Scientist: The target is an HNH domain-containing protein from Clostridia: MKQRDKERYRIYDQNARDQKSKTFYDSREWQLTRSDILSVCGIDVYVYMTEGVILAADTVHHIIPLKEAWDKRCDKQNLMPLHHDTHSKIEQMYKKERPVMEKKLAKMLVDFYTQTGGAV

The starting nanobody, numbered sequentially like the target, is: EVQLLESGGGEVQPGGSLRLSCAASGFTFSSSFMHWYRQAPGKQREWVSTISPSGDTYYAESVKGRFTISRDNAKNTLYLQMSSLRAEDTAVYYCARLDVSRGFRLVWGQGTLVTVKP

Predicted complex (target, then binder):
Amino acid sequence: MKQRDKERYRIYDQNARDQKSKTFYDSREWQLTRSDILSVCGIDVYVYMTEGVILAADTVHHIIPLKEAWDKRCDKQNLMPLHHDTHSKIEQMYKKERPVMEKKLAKMLVDFYTQTGGAV
Amino acid sequence: EVQLLESGGGEVQPGGSLRLSCAASGFTFSSSFMHWYRQAPGKQREWVSTISPSGDTYYAESVKGRFTISRDNAKNTLYLQMSSLRAEDTAVYYCARLDVSRGFRLVWGQGTLVTVKP
Repeated sequence: MKQRDKERYRIYDQNARDQKSKTFYDSREWQLTRSDILSVCGIDVYVYMTEGVILAADTVHHIIPLKEAWDKRCDKQNLMPLHHDTHSKIEQMYKKERPVMEKKLAKMLVDFYTQTGGAV
Repeated sequence: EVQLLESGGGEVQPGGSLRLSCAASGFTFSSSFMHWYRQAPGKQREWVSTISPSGDTYYAESVKGRFTISRDNAKNTLYLQMSSLRAEDTAVYYCARLDVSRGFRLVWGQGTLVTVKP
């Protein structure tokens, strides 16, 4: 990003919240958390629980988004490993039915760890 | 502790049938996805079939229409009915369960050998 774009920074609440999220995703805290989640599970939980397919995960999805629940940003119960294609499909579902999807995914993650011996 | 014990393997002629069983203990069988894998001599283990807790079934293309996976949740037992067996089905067959308690791994039994005579 060019220096000039940073100097055009506009002061209002939306920019502050956007920057806080960007800073978190670049942080050591997040990188360690993401790495830990992927090393423990390593597979797409959604595809496994809906189709029984073992597919490698490459992203970690916040079930409740950062802007809604900052205190859950590194909560294992709020972090679902997914393949990036699955993540894209879930983002589409969030656009239509976010509260329903958040509840569904939260229950699904607990059920997954319960049946596979992970900690919840 | 999780235990999986496969049985029912043996020697059979091409076109024959066998039924494999897997006795499971040490986890909640009825709420778990269960899998069959096989390993032919000198080859990597390959996925054969999967059954969901609710009974939905999935098969590798090479066995579709010939193999049937099933489960008996009351007996904690997984089955694989194999029919129209071919020489290329010769392998050690394993039932498996996904475990993430200490990182991702599939937990296997000791396996049961199926030999289809050429």

Colleague: All structures and binding outcomes here are computed predictions, not measurements.

Scientist: In the binder, His35 hydrogen-bonds to and packs against target Tyr48, and Leu106 touches target Ile54. Does H35Y/L106E improve binding?

Colleague: No, predicted binding is far worse, with no reliable pose. Tyrosine may crowd the site, or glutamate may suit it poorly; this mutant cannot separate them.

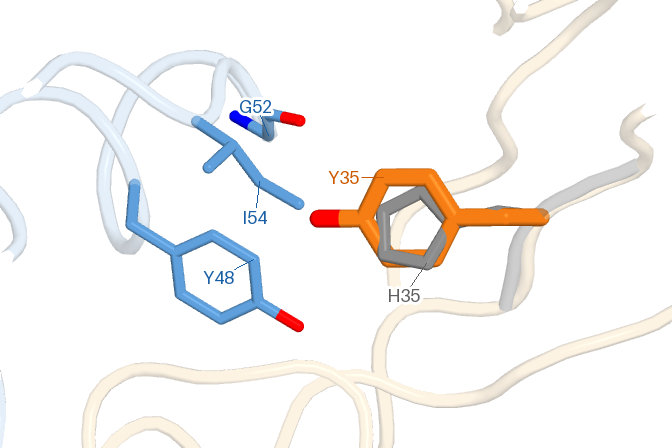
H35Y is overlaid on the earlier pose near target Tyr48, Gly52 and Ile54, with the old side chain gray, the new orange and target residues blue. These views use one predicted model apiece and draw its polar contacts as dashes; the description keeps to bonds found in a majority of the models.

Scientist: Ser31 has a backbone hydrogen bond to target Gln115, while Phe104 bonds backbone to backbone with target Val40 and touches Ile43 and Ile54. Is S31T/F104G tighter or looser than the start?

Colleague: Looser, in the prediction. Its placement is uncertain, though glycine might make CDR3 too flexible.

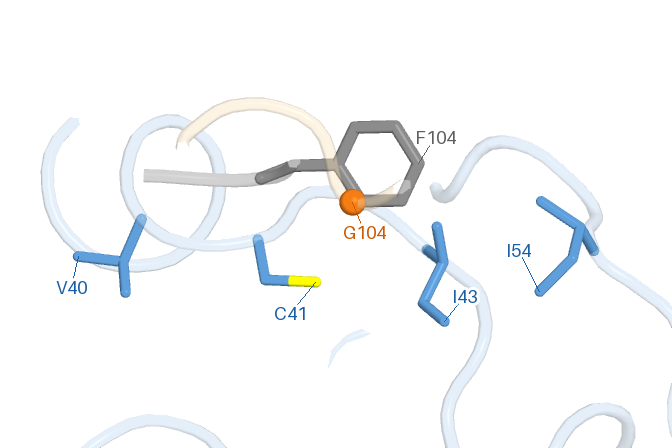
F104G is shown beside target Val40, Cys41, Ile43 and Ile54.

Scientist: Is S101D/F104M a better binder? It changes the same phenylalanine and Ser101, which rests on target Gly117.

Colleague: No, it is predicted to be far poorer. No dependable pose emerges to explain why.

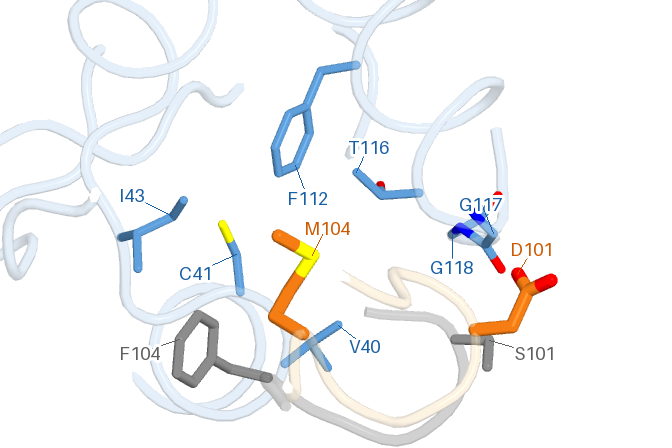
S101D/F104M is overlaid on the earlier pose near target Val40, Ile43 and Gly117.

Scientist: Does binding rise with S31R alone, at the serine bonded to target Gln115?

Colleague: Yes, predicted binding rises, making this the best design so far. Arg31 bonds backbone to backbone with Gln115, packs against target Thr114 and hydrogen-bonds to its backbone, so longer reach probably helps. The pose also shifts: binder Tyr37 gains a bond to target Gly52, while binder Arg97 loses its bond to Gln115.

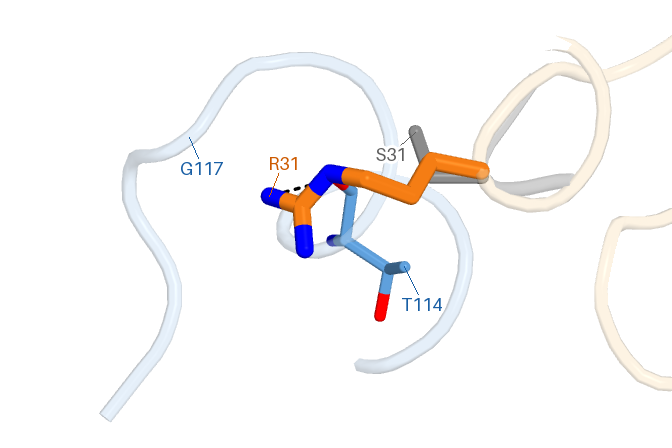
S31R is shown near target Thr114 and Gly117, with the old binder overlaid on the new pose.

Scientist: Phe33 touches target Tyr48, Met49, Asp111, Phe112 and Gln115, and Leu106 still meets Ile54. Could adding F33T/L106E boost binding?

Colleague: Yes, a boost is predicted, and both mutations carry forward. Thr33 keeps the Met49 contact and a backbone bond to Gln115, while Glu106 lies against Tyr48 and Ile54. Binder Ser54 and Leu98 gain backbone bonds to target Asp111 and Tyr48, respectively. The smaller threonine may allow closer seating, though neither mutation is isolated.

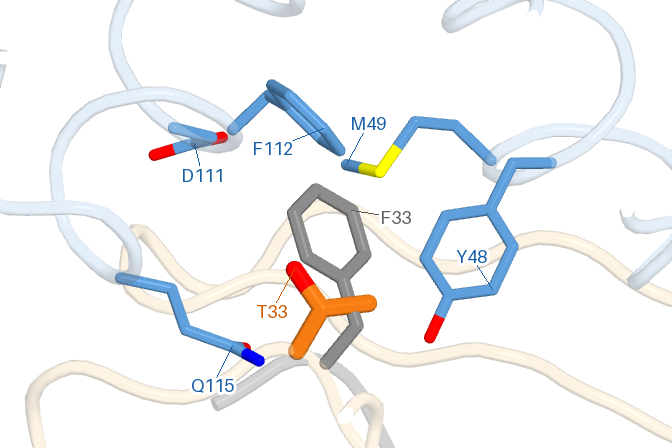
F33T is shown among target Tyr48, Met49, Asp111, Phe112 and Gln115.

Scientist: Arg31 holds target Thr114, and binder Asp56 forms a salt bridge with target Lys107, near the like-charged Asp111. Would R31P/D56E help or hurt?

Colleague: It is expected to hurt. Glu56 keeps the salt bridge and avoids Asp111, but Pro31, though still touching Thr114, loses the hydrogen bond there. That loss, along with Leu98's bond to target Tyr48, may outweigh the relief.

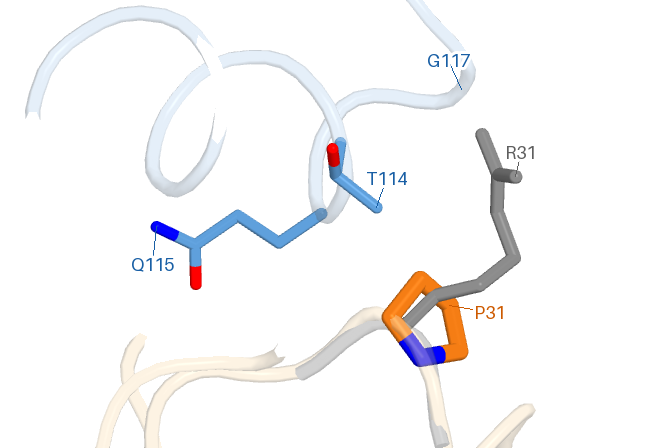
R31P is shown beside target Thr114, Gln115 and Gly117.

Scientist: Ser52 hydrogen-bonds to target Asp111, while Leu98 touches target Tyr48 and Phe112 and makes backbone bonds to Tyr48 and Gln115. Does S52R/L98N improve binding?

Colleague: No, modelled binding is far worse, without a trustworthy pose. Arginine may not fit where serine does, and asparagine may be too polar for those aromatic neighbours.

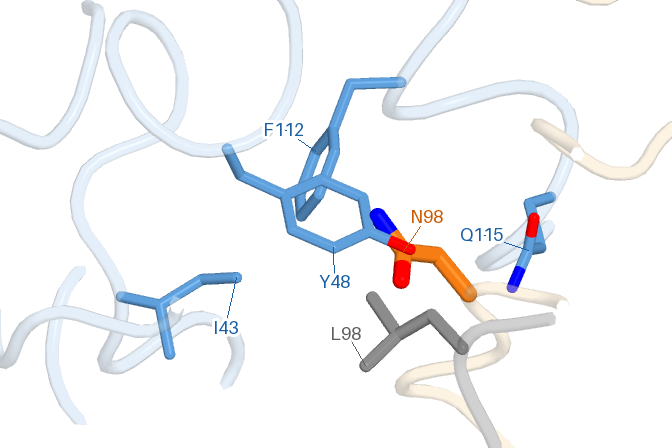
L98N is overlaid on the earlier pose near target Tyr48, Phe112 and Gln115.

Scientist: R31K/S54R replaces the arginine on target Thr114 and a serine bonded to target Asp111. Is it tighter or looser than the best design so far?

Colleague: Far looser, by prediction, and its position is unresolved. Opposite charge near Asp111 sounds attractive, but a compact hydrogen-bond donor may matter more. Lysine might also miss arginine's bond.

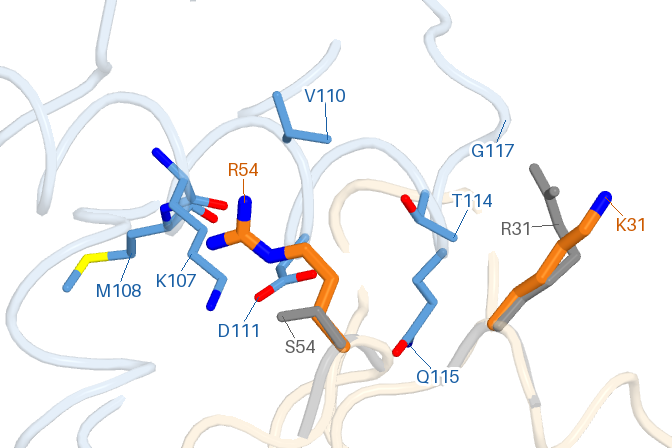
R31K/S54R is overlaid on the earlier pose near target Lys107, Asp111 and Thr114.

Scientist: Is R31Q/H35V a better binder, given that Arg31 bonds to target Thr114 and His35 to target Tyr48?

Colleague: No, it is computed to be much poorer, with no settled pose. Both replacements are shorter and may fall short of their partners.

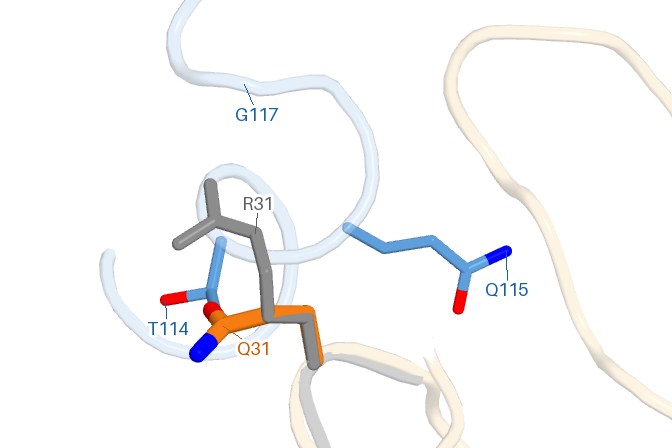
R31Q is overlaid on the earlier pose near target Thr114, Gln115 and Gly117.

Scientist: H35W/D56Q changes that histidine and the aspartate paired with target Lys107. Does binding rise?

Colleague: No, predicted binding falls steeply. The geometry is uncertain, but tryptophan may be too bulky, and neutral glutamine cannot form a salt bridge.

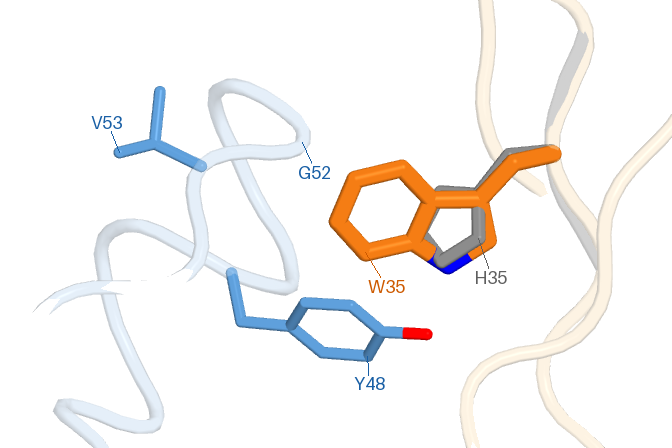
H35W is overlaid on the earlier pose near target Tyr48, Gly52 and Val53.

Scientist: Tyr58 lies against target Met49 and Thr50. Could Y58L strengthen binding?

Colleague: No, it is expected to weaken binding greatly, leaving no clear pose. This single mutation shows that position 58 matters, perhaps because a broad ring covers that stretch of helix better than leucine can.

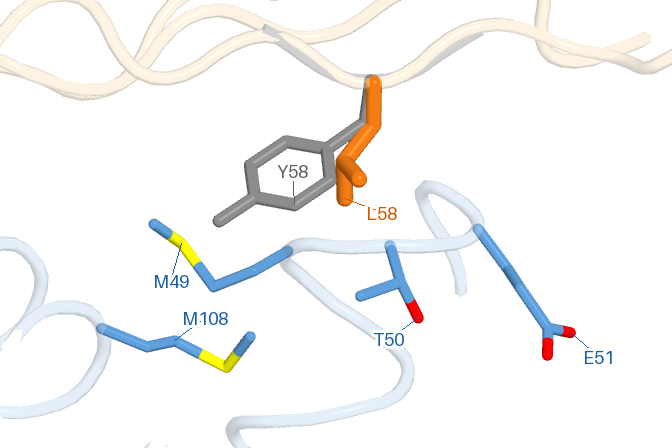
Y58L is overlaid on the earlier pose near target Met49, Thr50 and Met108.

Scientist: Y58H/F104Y changes that tyrosine and Phe104, now against target Val40, Cys41 and Ile43. Would it help or hurt?

Colleague: It hurts badly in the prediction, and no convincing pose forms. Histidine may cover too little surface, while the new hydroxyl at 104 may suit a nonpolar patch poorly.

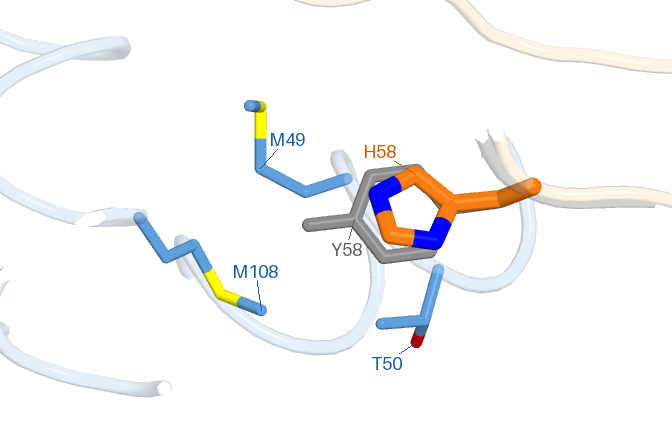
Y58H is overlaid on the earlier pose near target Met49, Thr50 and Met108.

Scientist: Leu98 sits against target Tyr48 and Phe112. Does L98F improve binding?

Colleague: No, it is predicted to be roughly neutral, so leucine stays. Phe98 touches target Tyr48 and Ile54 and keeps the backbone bond to Gln115, but not to Tyr48. Binder Val100 picks up Phe112, so gains and losses may cancel.

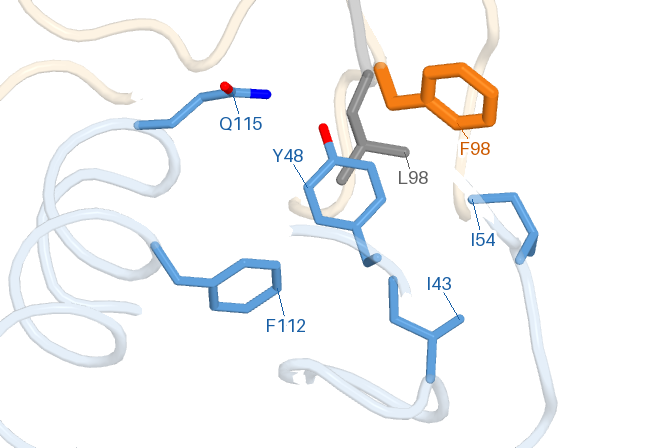
L98F is shown among target Tyr48, Ile54, Phe112 and Gln115.

Scientist: H35F/F104P replaces the histidine bonded to target Tyr48 and the ring on target Val40, Cys41 and Ile43. Tighter or looser?

Colleague: Tighter, as modelled, and it becomes the best design so far. Phe35 packs against target Tyr48 and Gly52, while Pro104 makes no lasting contact. Binder Val100 reaches Cys41, and binder Thr50 bonds to target Met49's backbone. Phenylalanine may fit where tyrosine and tryptophan are too large and valine too small, and proline may stiffen CDR3, but the credit cannot be divided.

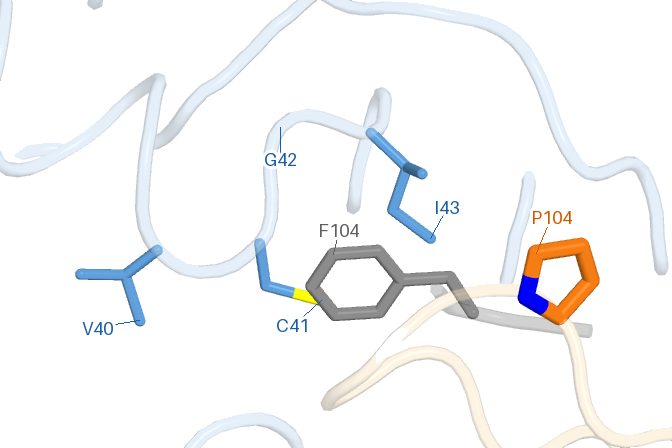
F104P is shown near target Val40, Cys41, Gly42 and Ile43.

Scientist: Thr33 now touches target Tyr48 and hydrogen-bonds to Gln115, and binder Thr50 has that bond to Met49. Is T33Q/T50L a better binder?

Colleague: No, it is predicted to be far poorer. Gln33 bonds to Tyr48's backbone but keeps only the backbone bond to Gln115. Leu50 touches target Met49, Thr50 and Glu51 without hydrogen bonding. Binder Trp47 and Tyr58 lose contacts, suggesting that the larger side chains push their neighbours away.

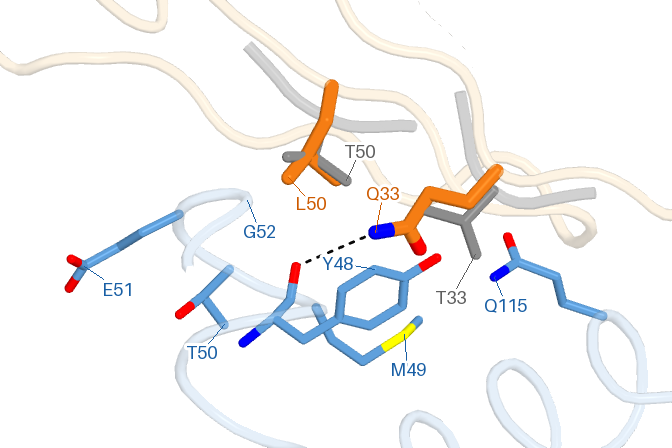
T33Q/T50L is shown near target Tyr48, Met49, Glu51 and Gln115.

Scientist: Leu98 retains its backbone bond to target Tyr48. Does binding rise after L98I?

Colleague: No, computed binding stays about flat, so leucine remains. Ile98 keeps the bond and adds packing against target Tyr48 and Ile54, while binder Val100 loses Ile54, apparently an even trade.

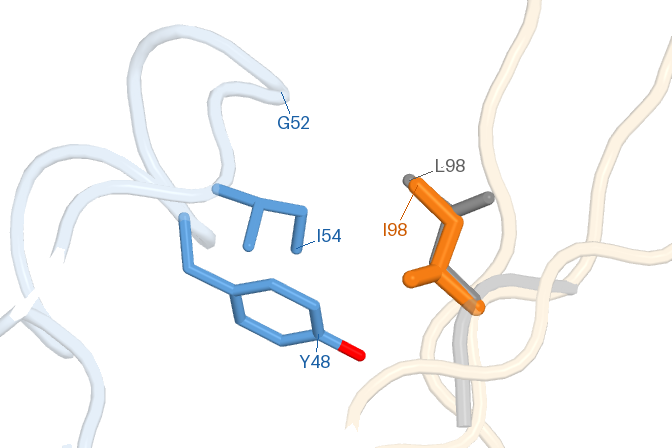
L98I is shown beside target Tyr48, Gly52 and Ile54.

Scientist: Which design is best overall?

Colleague: S31R/F33T/H35F/F104P/L106E, which has a confidently modelled interface and far better predicted binding than the start: EVQLLESGGGEVQPGGSLRLSCAASGFTFSRSTMFWYRQAPGKQREWVSTISPSGDTYYAESVKGRFTISRDNAKNTLYLQMSSLRAEDTAVYYCARLDVSRGPREVWGQGTLVTVKP

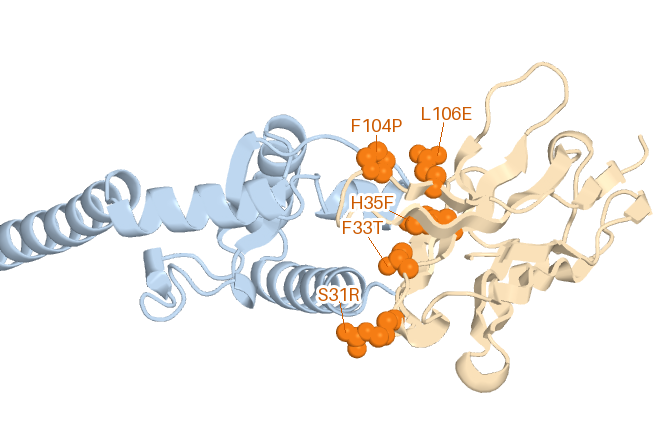
The final complex shows the target pale blue, the binder pale orange and side chains that differ from the start as orange spheres.

Scientist: What does this target want from a binder?

Colleague: In CDR1, the predictions favor Arg31 reaching target Thr114, the only gain traced to a single mutation. They also favor a small, polar Thr33 at target Gln115 and a plain aromatic Phe35 against target Tyr48 and Gly52.

In CDR2, they favor keeping Tyr58 over target Met49, Asp56 paired with target Lys107, and small hydroxyl side chains: Thr50 for Met49's backbone, and Ser52 and Ser54 for target Asp111.

In CDR3, Val100 covers the target's nonpolar patch around Ile43 and Phe112, and position 98 tolerates several hydrophobic shapes. Pro104 and Glu106 are favored alongside their partner mutations.

The predictions disfavor leucine at 58 and, less certainly because those mutations come in pairs, enlarging 50, 52 or 54, replacing Arg31, making 98 polar, or putting tyrosine, tryptophan or valine at 35.